Q: An arginine stands out among the residues of this site on a putative bacterial 3-demethylubiquinone-9 3-methyltransferase. How does a 94-residue minibinder meet it and the surrounding surface?

The target sequence is MGDWHGFDRDGYPSLTLQETHVSHKNTICLWYEGGAVDAATFYAGILPDSAVGAVLRAPGDYPDGKQGDVLTVEFTVAGIPCLGLNGGPHFKHNESFSFQIATDDQAETDRLWNAIVGNGGQESVCGWCKDRWGISWQITPRALTAAICDPDRAAAKRAFDAMMTMKKIDIAAIEAARLGRDRSPS

The starting binder sequence is ARPEFKDPEAARKLSRWHVKQIEKQLRKVREAKEAGDEEALEIARANLYAKVEGAKLSMTESQAEKVQRVYELFDAGEIDDEEAGRRARRIADE

Folding the sequences together gives this model.
Amino acid sequence: MGDWHGFDRDGYPSLTLQETHVSHKNTICLWYEGGAVDAATFYAGILPDSAVGAVLRAPGDYPDGKQGDVLTVEFTVAGIPCLGLNGGPHFKHNESFSFQIATDDQAETDRLWNAIVGNGGQESVCGWCKDRWGISWQITPRALTAAICDPDRAAAKRAFDAMMTMKKIDIAAIEAARLGRDRSPS
Amino acid sequence: ARPEFKDPEAARKLSRWHVKQIEKQLRKVREAKEAGDEEALEIARANLYAKVEGAKLSMTESQAEKVQRVYELFDAGEIDDEEAGRRARRIADE
């Protein structure tokens, strides 16, 4: 019991194996054609509070796979429990589901955007992009959220209009629009 | 594709954050081996790989190559978790 990591520096206390294996009440299941482990690995590498967990291998053959193939993988996306299901080429993701990731500055925004788009993903507008497995992401700086929620509704509208011209969010351009100074980010 | 950093201290801070994630997984690999827990070992190795790959995306090409070599030496059993952590910290400060 005490030979597990105890109290490590990240402040997360060592929990019993029982707690480590406790099923979450709500888990987001995401359909993958066959790349669920690769996807979970990618997210765990680029996001805080993200990790790859237990893999379940298929107990028998099924239409798009064989006994012993990875059927599911547990993983965490920024603290949210997920399950990746290698269900075959039967469903496509769309924008009706997305992960919205709050960012604190332009460096973090650029890093996450470039990691997703630059590794087989594709960019879209208003801070949206897709990863190479088709999952939608919103890379949403807290400054953007604050600007759109400004009690000064004219300032919020200027920030909103600026956002509507963007793909990746440019925080400086959002703030300039909010203040009424420059409305033409490139 | 290494992102452009206009603030060297911000780049170093990000690299140090990644190295802390790697160090945590290195310790978990050691602990799982000591416990003889095959499932925990498999998970710790997968997360170590994930954190190393994530770090390489945020570092210079030179730093990424060096971190990759440290990971390979550790995985081959040629250096232990403490030595791997020490080297990774030095790389992050470059």

A: Every structure and outcome here is computed from models of the interface, and none is measured. On the binder's first helix, Leu14 rests against that arginine, target Arg111, and Trp17 against target Pro48. On its second helix, Ile43, Asn47, Tyr49, Ala50 and Lys51 cover a target patch running from Thr41 to Gly53. Each round alters the parent, meaning the best binder so far.

Q: Binder Lys24 has no steady target contact, while Lys51 hydrogen-bonds to the backbone of target Ala44 and Ser50. Would Lys24→Leu/Lys51→Leu lose grip on the target?

A: Yes, its predicted grip loosens greatly, and no reliable pose emerges. Leucine's side chain cannot donate hydrogen bonds, which makes position 51 the likelier cause, although the substitutions are not separated.

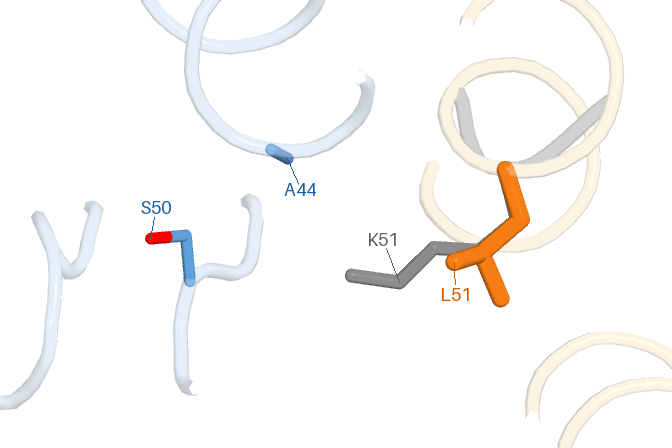
Lys51→Leu near target Ala44 and Ser50, with the variant laid onto the parent's pose, the old side chain gray, the new one orange and target residues blue. These views use one predicted model apiece and draw its polar contacts as dashes; the text follows the consensus of the predictions, so the two can differ.

Q: Binder Ala50 sits against target Thr41 and Ala44. Does Ala50→Ser help or hurt?

A: It hurts badly in the prediction. Serine keeps the same neighbours, so contacts alone do not explain the drop. Its hydroxyl may be shielded from water without gaining a partner.

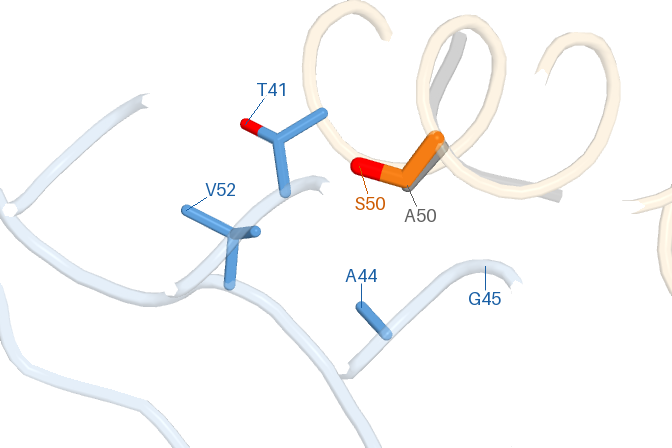
Ala50→Ser beside target Thr41, Ala44, Gly45 and Val52.

Q: Binder Lys20 makes no lasting contact, and Glu39 only grazes target His21 and Ala54. What is the binding consequence of Lys20→Trp/Glu39→Leu?

A: Reduced binding is predicted. Neither new side chain settles on the target, so the added hydrophobic surface buys nothing, though the cause of the decline is unclear.

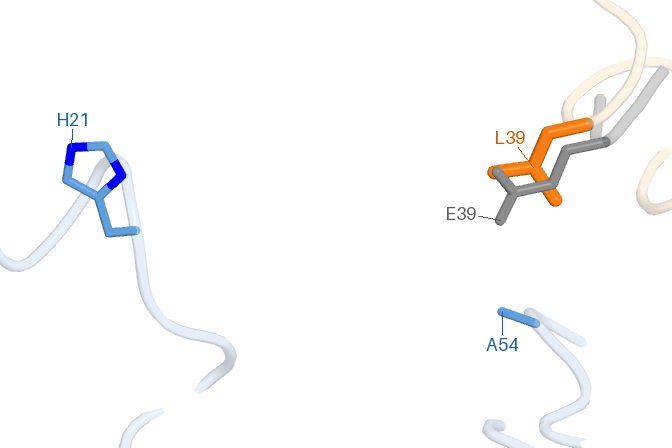
Glu39→Leu with target His21 and Ala54.

Q: Does Lys51→Tyr, replacing the binder's link to the backbone of target Ala44 and Ser50, weaken or strengthen the association?

A: It weakens the modelled association sharply. Tyrosine bonds to Ser50 but merely leans on Ala44. The pose shifts, parting binder Trp17 from target Pro48 and binder Asn47 from target Ala51. A rigid ring probably fits this stretch of backbone less well than a flexible, charged donor.

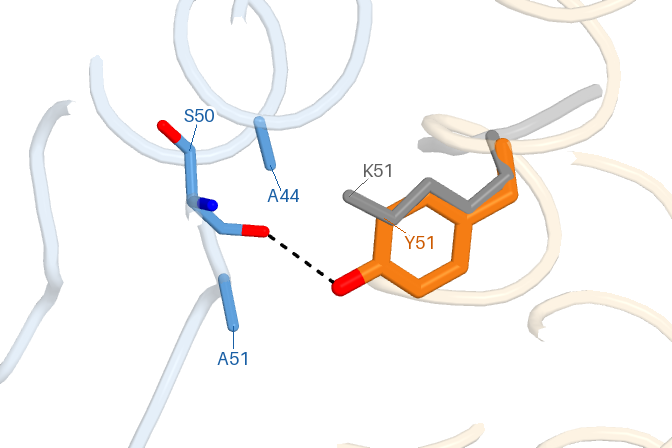
Lys51→Tyr beside target Ala44, Ser50 and Ala51.

Q: For that same backbone-bonding lysine, is Lys51→Arg beneficial, detrimental or neutral?

A: Neutral, as computed. In a shifted pose, arginine bonds to the backbone of target Ala44, Ser50 and also Leu47. Either long, positive donor seems to suit the backbone carbonyls here. The parent keeps lysine.

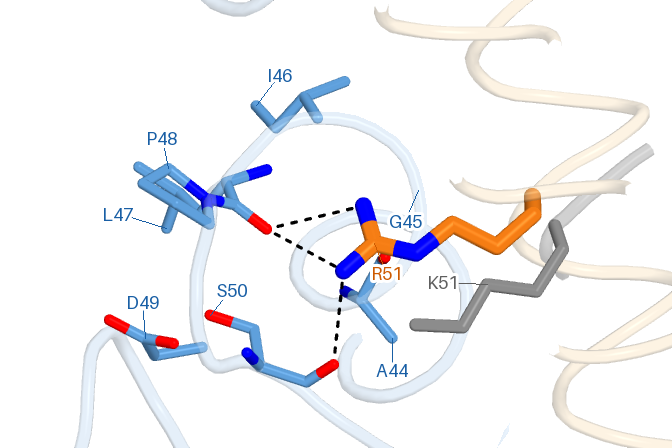
Lys51→Arg alongside the target stretch from Ala44 to Ser50.

Q: Binder Ile43 lies against target Gly53. Would Ile43→His compromise the binder's hold?

A: Yes, the predicted hold is weaker. The binder shifts, and histidine only brushes target Gly53 and Ala54. Glycine leaves the strand's surface open, and an aliphatic side chain probably covers it better than a polar ring.

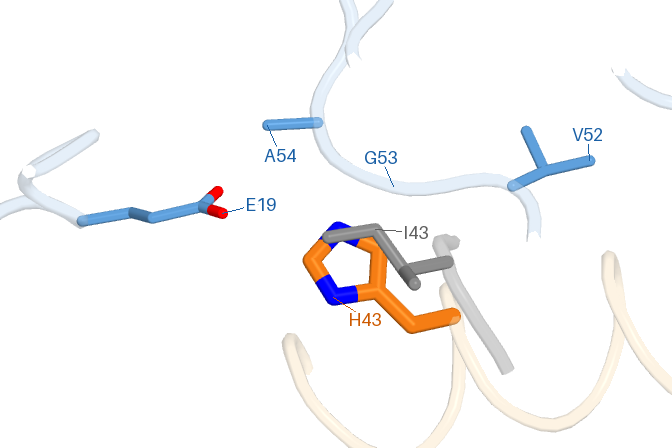
Ile43→His with target Glu19, Val52, Gly53 and Ala54.

Q: Binder Ser58 just reaches target Arg111. If Ser58→Asp were made, would the binder lose grip?

A: No, its grip is expected to tighten. Aspartate lies against Arg111 and forms a salt bridge, while the pose adjusts and binder Ala46 meets target Val52. Pairing opposite charges is the likely benefit. This variant becomes the parent.

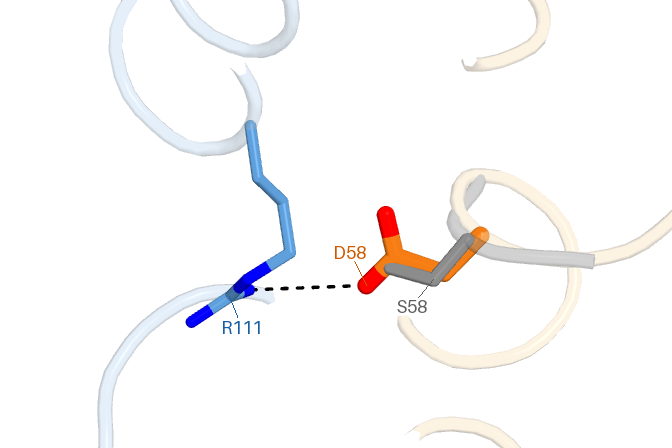
Ser58→Asp beside target Arg111.

Q: Binder Leu14 also touches target Arg111. Does Leu14→Trp help or hurt?

A: It helps, according to the prediction. Tryptophan spans target Glu108 and Arg111, and binder Trp17 gains target Leu47, although binder Ile43 and Ala46 lose contact with target Ala54 and Val52, respectively. The broad ring plausibly covers more of those long, charged side chains. Trp14 joins Asp58 in the parent.

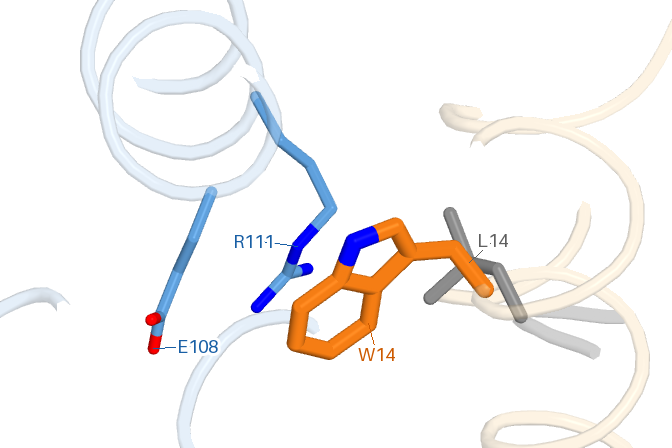
Leu14→Trp with target Glu108 and Arg111.

Q: Return to binder Ala50, tucked against target Thr41 and Ala44, and summarise the consequence of Ala50→Thr.

A: Reduced binding, in the model. Threonine touches the same residues. As with serine, a hydroxyl may be unwelcome in this close fit; bulk alone would not explain why the smaller serine also fails.

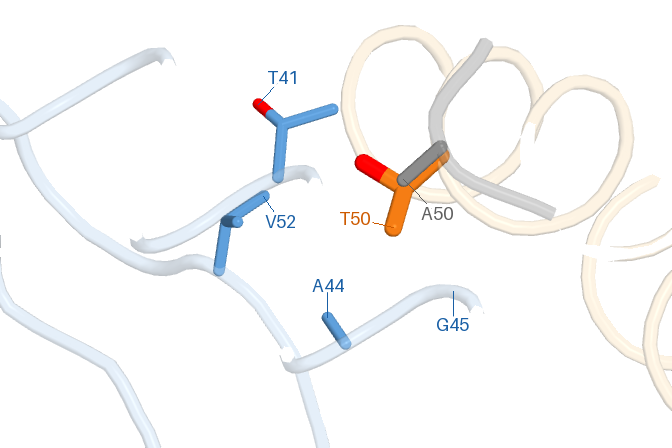
Ala50→Thr among target Thr41, Ala44, Gly45 and Val52.

Q: Binder Glu39 skims target Ala54, while Asn47 contacts target Ala51 and Val52 and hydrogen-bonds to the latter's backbone. Does Glu39→Ile/Asn47→Lys weaken or strengthen the association?

A: It greatly weakens the predicted association. Ile39 hardly reaches target Gln18, and Lys47 trades asparagine's contacts for a salt bridge with target Glu19. The pose moves, and binder Ile43 leaves target Gly53. Losing the backbone bond may outweigh the new charge pair, though neither substitution is isolated.

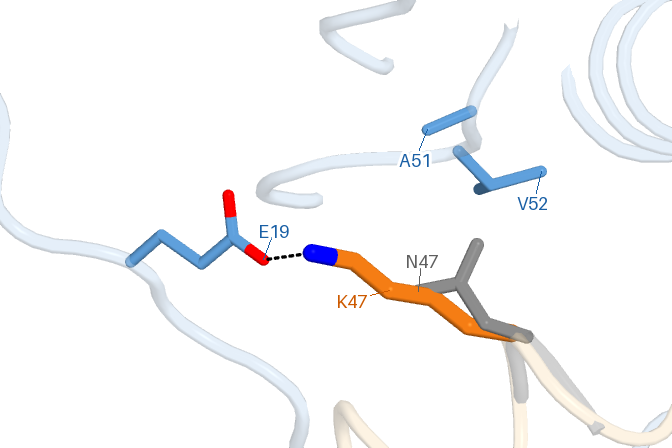
Asn47→Lys near target Glu19, Ala51 and Val52, with the parent laid onto the new pose.

Q: Binder Trp14 covers target Glu108 and Arg111, and Ala50 meets target Thr41 and Ala44. Which label fits Trp14→Phe/Ala50→Gly: beneficial, detrimental or neutral?

A: Detrimental, by prediction. Phe14 keeps tryptophan's partners and adds target Ala107, but Gly50 only grazes target Thr41 and Gly45. A salt bridge from binder Glu42 to target Arg57 and contact between binder Ile43 and target Ala54 do not compensate. Glycine removes a packing methyl and may loosen the helix, but the smaller ring could also contribute.

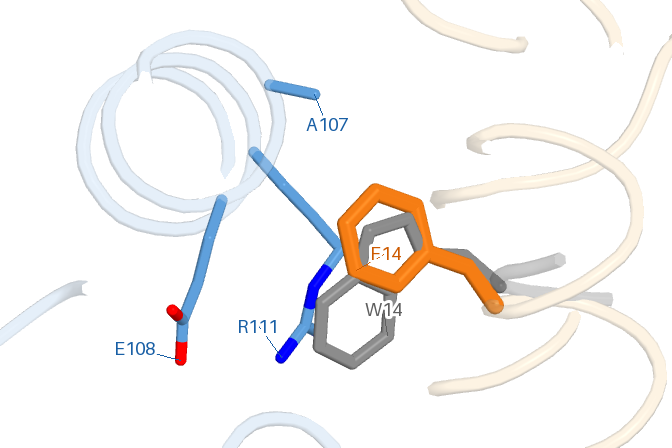
Trp14→Phe beside target Ala107, Glu108 and Arg111.

Q: With binder Trp14 on target Glu108 and Arg111, and Asn47 on target Ala51 and Val52, would Trp14→Tyr/Asn47→Phe compromise the hold?

A: Yes, severely, the prediction suggests. No dependable pose is found, so there are no new contacts to interpret. Phenylalanine cannot reproduce asparagine's side-chain hydrogen bonding, a possible cause that cannot be separated from the tyrosine's effect.

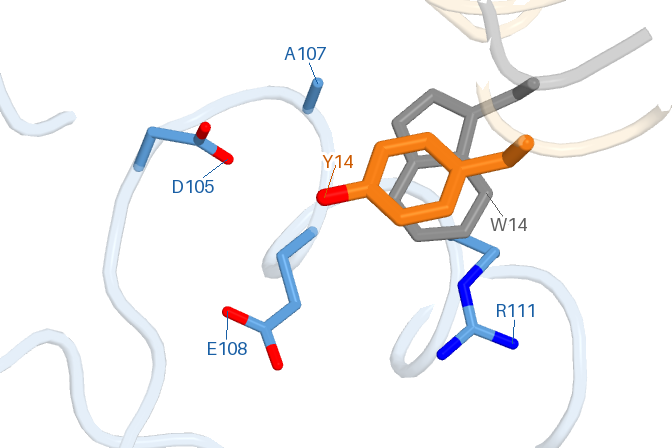
Trp14→Tyr with target Asp105, Ala107, Glu108 and Arg111.

Q: Would Ile43→Leu, where the binder covers target Gly53, cost any grip?

A: No, the computed grip stays about the same. Leucine also covers Gly53, suggesting that either aliphatic shape serves where histidine does not. Ile43 stays in the parent.

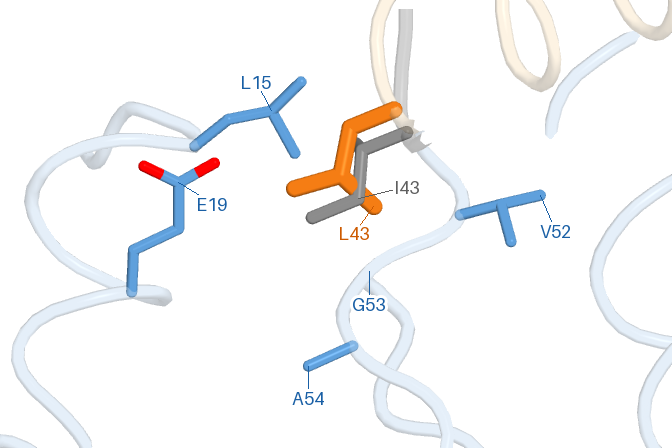
Ile43→Leu among target Leu15, Glu19, Val52, Gly53 and Ala54.

Q: Binder Tyr49 leans on target Thr41. Does Tyr49→Phe help or hurt?

A: Neither, in the model. Phenylalanine retains the contact, so the hydroxyl appears dispensable. The parent is unchanged.

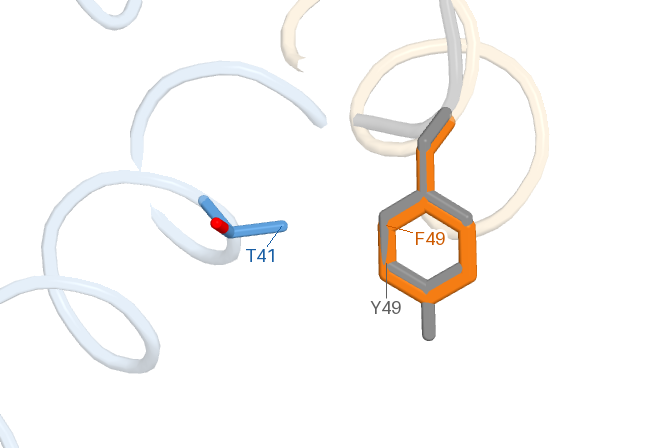
Tyr49→Phe beside target Thr41.

Q: Binder Pro3, in a loop, lightly touches target Asn114, and Tyr49 still rests on target Thr41. How would you summarise Pro3→Phe/Tyr49→Phe?

A: Enhanced binding is predicted. Phe3 lies across target Asp110, Arg111 and Asn114, Phe49 stays on Thr41, and binder His18 gains a hydrogen bond to Arg111. Since Tyr49→Phe alone is neutral, the gain probably comes from position 3, where a larger side chain reaches the target helix. Both substitutions enter the parent.

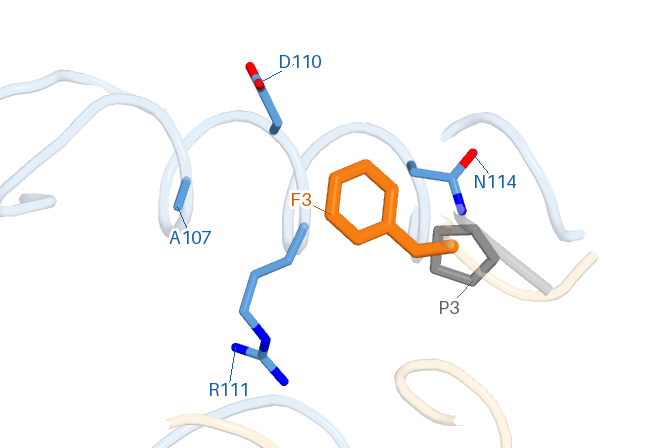
Pro3→Phe with target Ala107, Asp110, Arg111 and Asn114.

Q: Does Phe3→Met, replacing that ring on target Asp110, Arg111 and Asn114, weaken or strengthen the association?

A: It does neither, as modelled. Methionine reaches the same residues, although binder Phe5 loses target Ala107 and the His18 hydrogen bond disappears. Nonpolar reach seems to matter more than aromaticity here. Phe3 is retained.

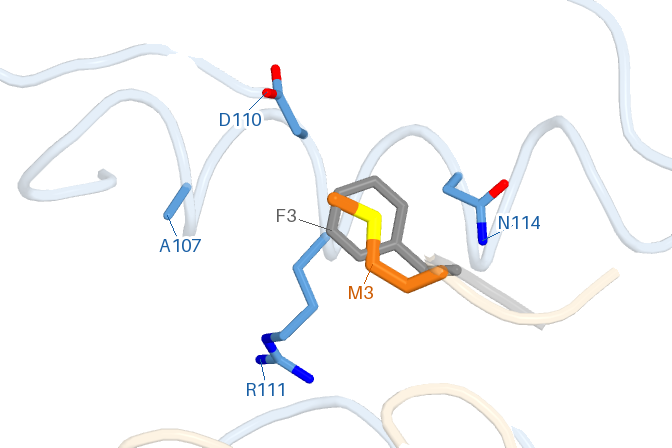
Phe3→Met beside target Ala107, Asp110, Arg111 and Asn114.

Q: Binder Asp75, on the third helix, has no stable contact with the target. Is Asp75→Glu beneficial, detrimental or neutral?

A: Neutral in the prediction. Glutamate keeps the charge and likewise stays clear of the target, which probably explains the lack of effect. The parent keeps Asp75.

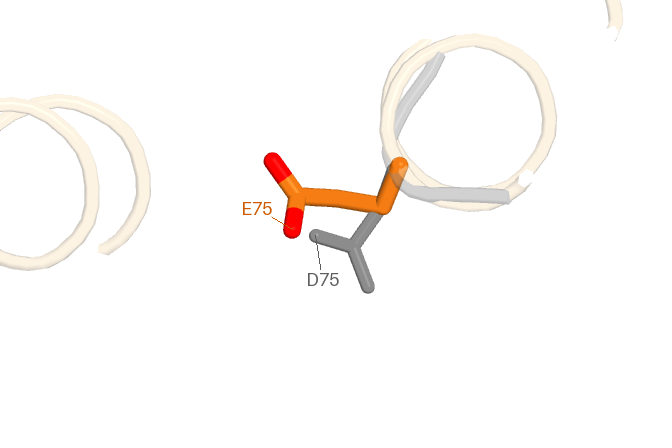
Asp75→Glu, with the parent laid onto the new pose and no target residue close enough to draw.

Q: Which design is best overall?

A: The one carrying Pro3→Phe/Leu14→Trp/Tyr49→Phe/Ser58→Asp. Its predicted binding is far better than that of the starting binder, and its interface is modelled with confidence.

Its sequence is ARFEFKDPEAARKWSRWHVKQIEKQLRKVREAKEAGDEEALEIARANLFAKVEGAKLDMTESQAEKVQRVYELFDAGEIDDEEAGRRARRIADE

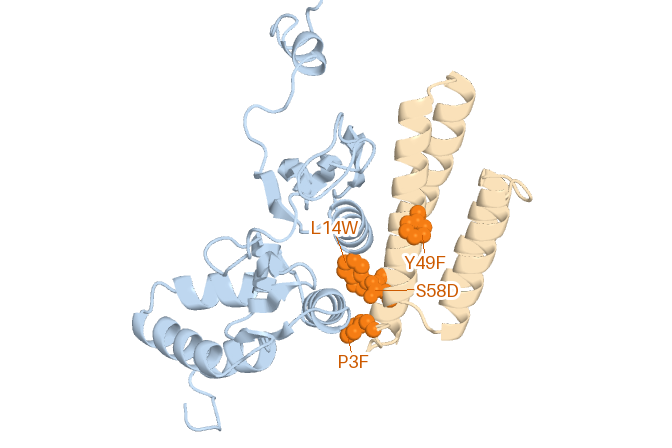
The whole final complex, with the target pale blue, the binder pale orange and side chains that differ from the start as orange spheres.

Q: What does this target want from a binder?

A: The predictions favor surrounding target Arg111 with complementary charge and broad packing. On the binder, that means aspartate at 58, tryptophan at 14 and a sizeable nonpolar residue, phenylalanine or methionine, at 3. Binder Phe5 and His18 also touch the arginine, and Trp17 covers target Leu47 and Pro48, though these binder positions are never varied.

Along the binder's second helix, they favor close fit and hydrogen bonds to the target backbone: asparagine at 47 for target Val52, and lysine or arginine at 51 for target Ala44 and Ser50. Alanine suits position 50, isoleucine or leucine suits 43, and tyrosine or phenylalanine suits 49.

They disfavor a hydroxyl at 50, histidine at 43 and tyrosine at 51. Glycine at 50, leucine at 51 and replacements for Asn47 also look risky, although that evidence comes only from paired substitutions. Hydrophobic residues that never reach the target bring no predicted benefit, and a new salt bridge need not rescue a design that gives up existing packing or backbone bonds.